# Mutations in a minibinder against a Bacillaceae replicative helicase loader/inhibitor

The target was a replicative helicase loader/inhibitor from Bacillaceae.

Target sequence: MNKKQTIEVFKTIRDVFPSFEVTQRKIDLWTSLLKNDNPALVMRNTENHLKNEKFPPAIAHISAPKSYEMEKKAYQLKVKKWEEEARGESSSRKISTIESSKER

Starting binder sequence: PSPEEEEEAKAIAEFRESSRALVESKEFIKMSDEEIAEFVGSFAKDRPLTLRLAMALEKGYDELLDAQAKLRKAAQ

Here is the predicted structure of the unmutated complex.
């Protein structure tokens, strides 16, 4: 993300929270912190936060350098876990007993 | 504490140590606000920007700018 894109994010925040303080220090710092973030994802996270929350976002709420890749990795781990549970009855025999006692 | 919390604390400690060294360097008094911001931002590179890390980096940035202003004033 570049400085112009950081300023667009701040304008979007101020549209909802007019008291959100924008200083040159903040612009410079957030541009540096978000330098490697995908600007479209950062704006999406910003808009989602503004829609769902009652307070202005901190930078951690909108940063997106790896959120797509982290989500993809989490899904891949979830799929692996399902495969292990389906195949790994020997390592989860106690769990299989509990699952048999579920509403079936 | 979790491995993630330990790495976070390590990053914050490294940032604080590097900031102290930067303030003592001959280059610091001549750095622009953007150069100082780039120094600070390098500690968030390739890692999750958590609330705790972000707060430490924001506070440290303000402290570096204030320290630079004091050093420049003392040099007058």
């Amino acid at each position: 993300m570049n400085k112009k894109q950081t300023i667009e994010v701040f304008k979007t925040i101020r549209d909802v929270f007019p008291s959100f303080e924008v200083t040159q220090r903040k612009i410079d710092l957030w541009t540096s912190l978000l330098k490697n973030d995908n600007p479209a994802l950062v704006m999406r996270n910003t808009e989602n936060h503004l829609k769902n929350e009652k307070f202005p976002p901190a930078i951690a709420h909108i940063s997106a350098p790896k959120s797509y890749e982290m989500e993809k990795k989490a899904y891949q781990l979830k799929v692996k876990k399902w495969e292990e549970e389906a195949r790994g009855e020997s390592s989860s025999r106690k769990i299989s007993t509990i699952e048999s006692s579920k509403e079936r | 504490p979790s491995p993630e919390e330990e790495e976070e604390a390590k990053a914050i400690a490294e940032f604080r140590e590097s900031s102290r060294a930067l303030v003592e360097s001959k280059e610091f008094i001549k750095m622009s606000d953007e150069e100082i911001a780039e120094f600070v931002g390098s500690f968030a590179k390739d890692r999750p920007l958590t609330l705790r890390l972000a707060m430490a980096l924001e506070k440290g940035y303000d402290e570096l700018l204030d320290a630079q202003a004091k050093l420049r004033k003392a040099a007058q």

All structures and binding outcomes were computed predictions, not measurements.

## Candidate 1

After mutation of E to D at position 38, the predicted affinity was about the same, and the starting design remained the parent. In binder helix 2, E38 had formed a salt bridge with target K35, whereas the shorter D38 only grazed target S32. That bridge therefore seemed dispensable.

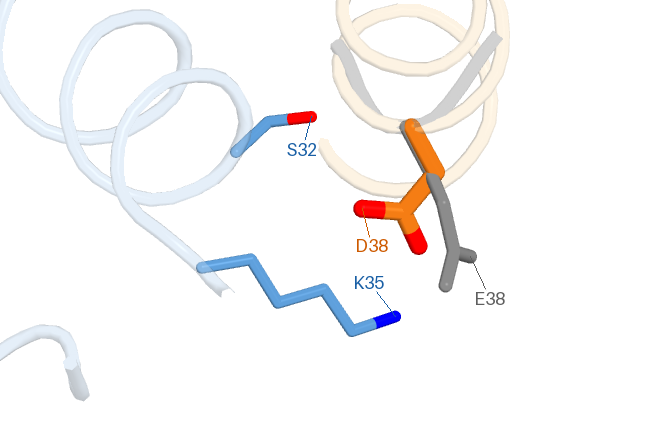
E to D at position 38, with the old side chain gray, the new one orange, and target S32 and K35 blue. The close-ups each come from a single predicted structure, whose polar contacts are dashed; the text counts only contacts that most of the models share.

## Candidate 2

Given A to I at position 37, D to S at 46 and L to I at 49, binding was expected to diminish, and the mutations were dropped. Binder A37 had rested against target D28, and loop residue L49 against target I59 and S63. Isoleucine, branched near the backbone, may have fitted poorly, but no reliable pose emerged and no single mutation could be blamed.

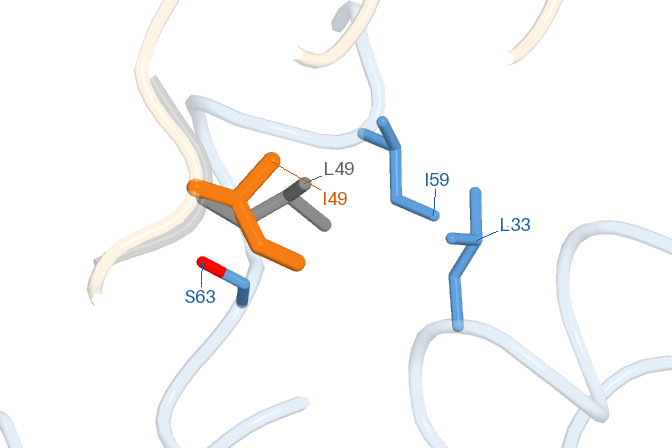
L to I at position 49, overlaid on the parent pose, with target L33, I59 and S63.

## Candidate 3

The variant with E to F at position 34 and D to I at 46 was predicted to associate less readily than the parent and was discarded. Its placement was uncertain. Phenylalanine could not replace the salt bridge from binder E34 to target K3, although the loop mutation may also have mattered.

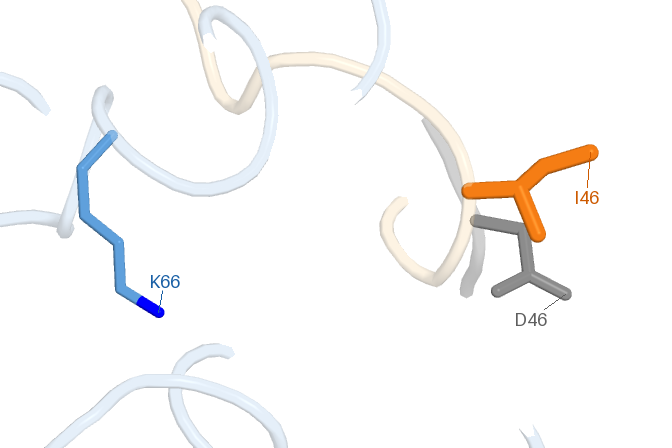
D to I at position 46, with target K66.

## Candidate 4

Mutation of A to I at position 54 appeared to compromise modelled binding severely and was rejected. A54, in binder helix 3, had lightly contacted target I59. The variant had no dependable pose, possibly because a larger side chain lacked room there.

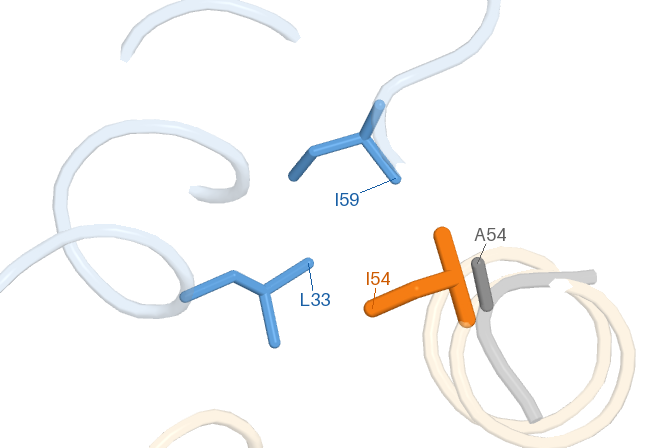
A to I at position 54, with target L33 and I59.

## Candidate 5

After mutation of D to G at position 46, the predicted affinity was lower, so the parent stood. Binder D46 had only brushed target K66, and the variant could not be placed reliably. So faint a contact did not explain the loss.

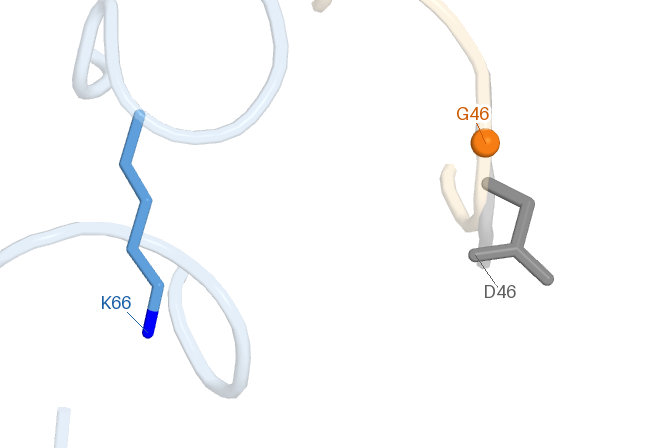
D to G at position 46, with target K66.

## Candidate 6

Given D to W at position 46, diminished binding was expected, and aspartate was retained. The tryptophan lay against target Y75, while binder L49 lost its contact with target S63. Reaching the aromatic partner may have disturbed the seating of the loop.

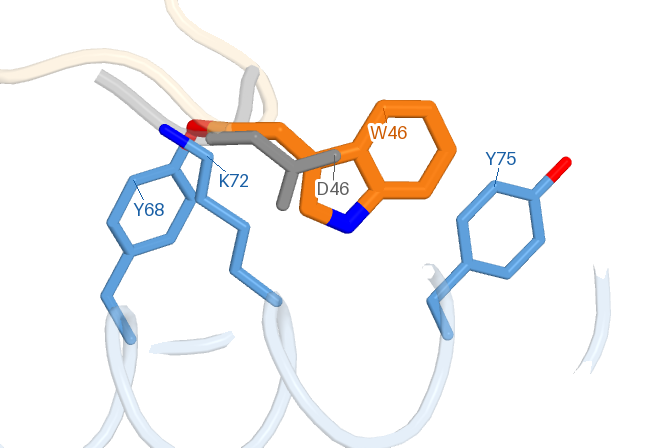
D to W at position 46, with the parent overlaid on the new pose, beside target Y68, K72 and Y75.

## Candidate 7

The variant with E to S at position 58 was predicted to associate far less readily and was set aside. In binder helix 3, E58 had packed against target L29 and hydrogen-bonded to target W30. Serine was probably too short for either role, though no trustworthy pose confirmed this.

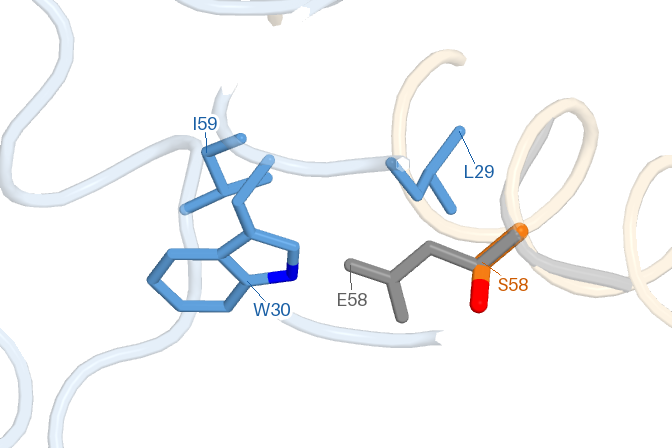
E to S at position 58, overlaid on the parent pose, with target L29, W30 and I59.

## Candidate 8

Mutation of A to G at position 54 appeared to boost computed binding, and this candidate became the parent. Both residues made only marginal contact with target I59, so the contacts did not explain the gain. Together with candidate 4, the result suggested that less bulk here let helix 3 settle more comfortably.

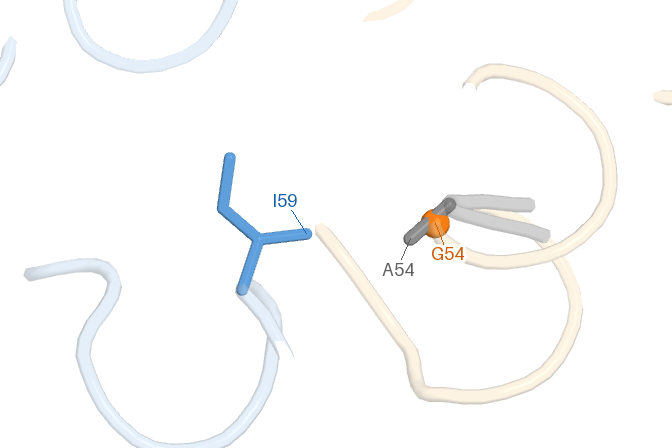
A to G at position 54, with target I59.

## Candidate 9

After G to L at position 41, K to W at 45 and Y to F at 61, the predicted affinity was far lower, and none was kept. Binder G41 had skimmed target S32 and L33, binder K45 had skimmed target N36 and K66, and binder Y61 had lain against target R25 and L29. Crowding by the larger residues was plausible, but the pose was unresolved and the effects inseparable.

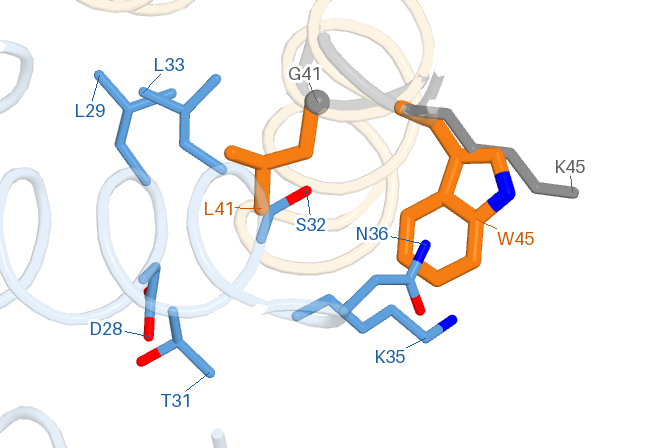
G to L at position 41 and K to W at 45, overlaid on the parent pose, with target residues including S32, L33 and N36.

## Candidate 10

Given A to K at position 44, D to Y at 62 and L to M at 71, improved binding was expected, and all three entered the parent. Where binder A44 had made little contact, the long, cationic K44 packed against target L33, hydrogen-bonded to its backbone and formed a salt bridge with target D37. Binder Y62 gave up a bridge to target R25 for glancing contacts, and position 71 still had no steady partner.

The pose also shifted. Binder D33 replaced binder D66 as a partner of target R25, and binder E58 lost its hydrogen bond to target W30.

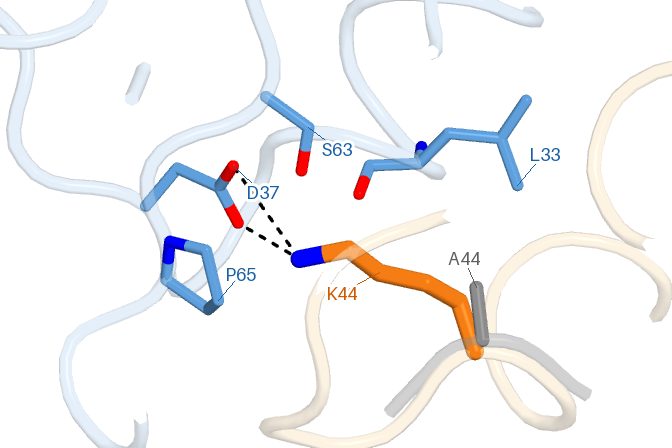
A to K at position 44, with target L33, D37, S63 and P65.

## Candidate 11

The variant with V to M at position 40, D to Y at 46 and L to H at 51 was predicted to associate about as readily as the parent and was not adopted. Binder M40 kept the packing against target L29, and binder Y46 added a hydrogen bond to target N36. Binder H51 largely lost the leucine's contacts with target A60 and H61, so gains and losses may have cancelled.

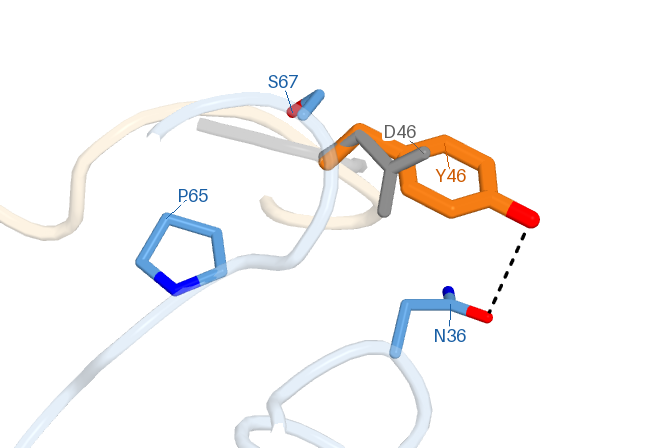
D to Y at position 46, with target N36, P65 and S67.

## Candidate 12

Together, L to H at position 49 and L to E at 65 appeared to compromise predicted binding greatly, and both leucines stayed. Binder H49 met target S63 instead of the nonpolar I59 and A60, while binder E65 still lay against target R25 without forming a salt bridge. Lost hydrophobic packing was a likely cause, though neither mutation was tested alone.

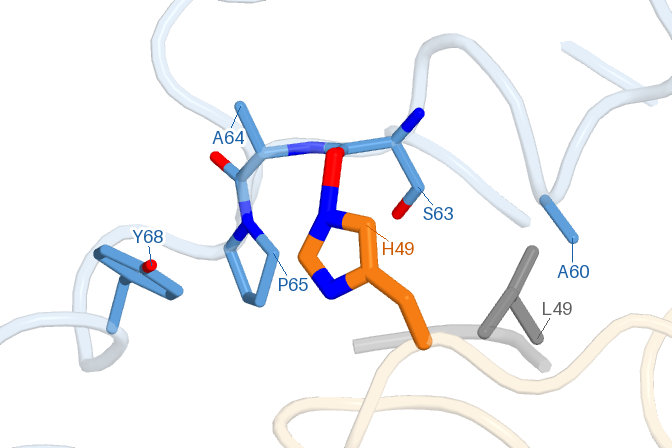
L to H at position 49, with the parent overlaid on the new pose, near target A60, S63 and P65.

## Candidate 13

After mutation of Y to D at position 62, the computed affinity was lower, so tyrosine was kept. This reversion restored salt bridges from binder D62 and D66 to target R25 but removed the one from binder D33. Tyrosine thus seemed to contribute despite its slight contacts, perhaps by favoring the pairing of that arginine with helix 2.

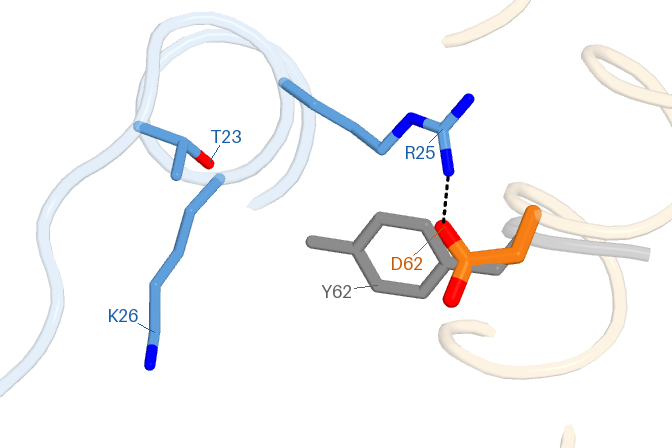
Y to D at position 62, with target T23, R25 and K26.

## Candidate 14

Given K to A at position 44 and D to G at 46, binding was expected to be essentially unaltered, and the parent was retained. Binder position 44 lost its bonds to target L33 and D37, and position 46 lost the contact it had by then made with target S67. The contacts did not explain this tolerance, which cautioned against crediting K44 for the gain in candidate 10.

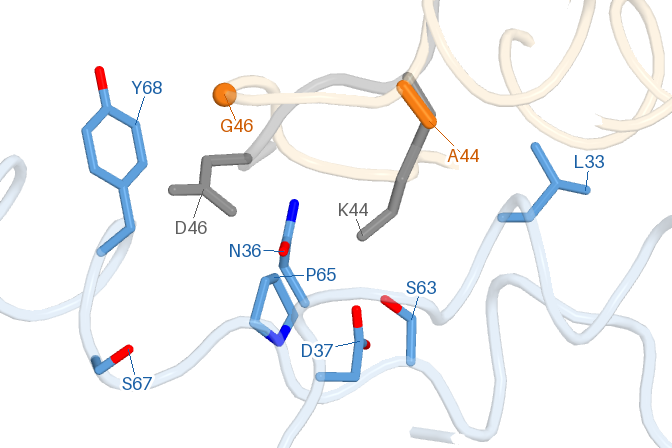
K to A at position 44 and D to G at 46, with target residues including L33, D37 and S67.

## Candidate 15

The variant with A to H at position 37 was predicted to associate far less readily and was rejected. Histidine kept the alanine's contacts and added packing against target S32. However, the salt bridges from binder D33 to target R25 and from binder E34 to target K3 disappeared, suggesting that the ring displaced helix 2.

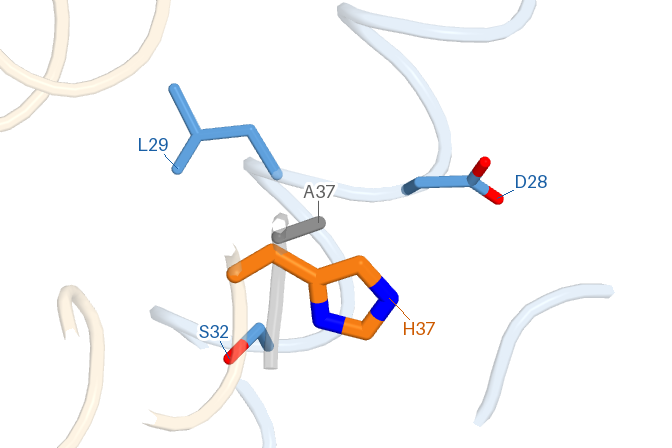
A to H at position 37, with target D28, L29 and S32.

## Candidate 16

Combining E to Y at position 58 with Y to F at 61 appeared to weaken modelled binding, and neither was carried forward. Binder Y58 scarcely reached target L29, against which glutamate had packed. Binder F61 preserved the ring contacts but lacked the hydroxyl for the parent's hydrogen bond to the target R25 backbone. Either loss could have been responsible.

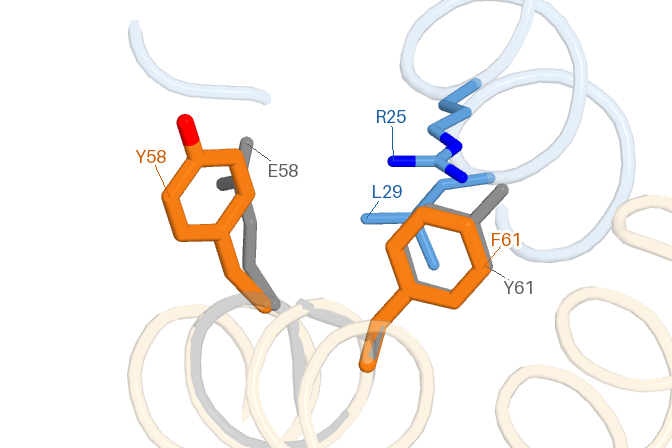
E to Y at position 58 and Y to F at 61, with the parent overlaid on the new pose, beside target R25 and L29.

## Candidate 17

After G to A at position 41 and A to D at 69, the predicted affinity was higher, and both were kept. The methyl group of binder A41 turned faint contacts with target S32 and L33 into packing, and binder D69 brought a previously unengaged position into a salt bridge with target R25. Binder E58 regained its hydrogen bond to target W30, while binder A37 lost its backbone bond to target S32. Neither mutation could be credited alone.

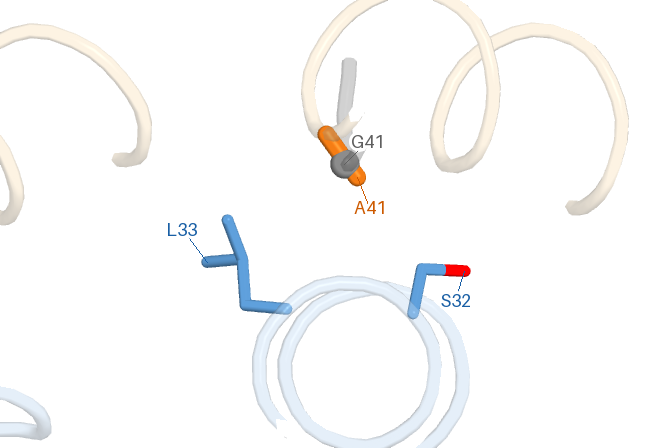
G to A at position 41, with target S32 and L33.

## Final design and target preferences

Candidate 17 was the best overall, with far better predicted binding than the start. It carried the new residues A41, K44, G54, Y62, D69 and M71.

Final binder sequence: PSPEEEEEAKAIAEFRESSRALVESKEFIKMSDEEIAEFVASFKKDRPLTLRLGMALEKGYYELLDAQDKMRKAAQ

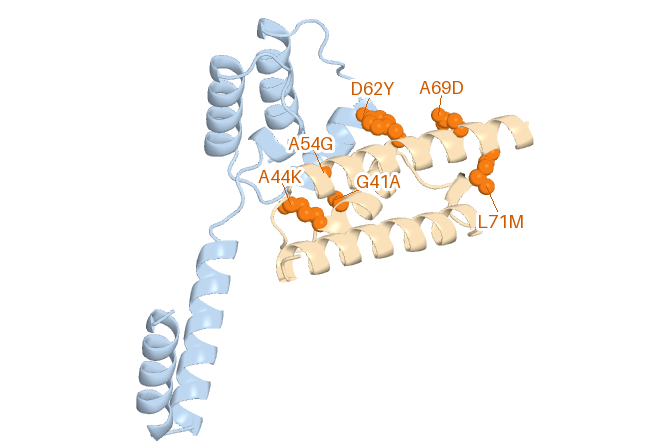
The final complex, with the target pale blue, the binder pale orange and side chains differing from the start as orange spheres.

The predictions favored a binder that covered target L29, L33, I59 and A60 through binder V40, A41, K44, L49 and L51, with a long glutamate at 58 reaching target L29 and W30. Around target R25, they favored acids at binder positions 33 and 69, tyrosines at 61 and 62, and leucine at 65. Binder E34 paired with target K3. Many of these preferences rested on contacts or combined mutations, and the lysine at 44 may have been dispensable.

Single mutations gave the clearest guidance, favoring small residues at binder positions 37 and 54, glutamate over serine at 58, and tyrosine over aspartate at 62. The predictions argued against bulk at 37 and 54 and, less certainly, against a large residue at 41 or polar replacements for the leucines at 49 and 65. An added contact or salt bridge did not by itself ensure better predicted binding.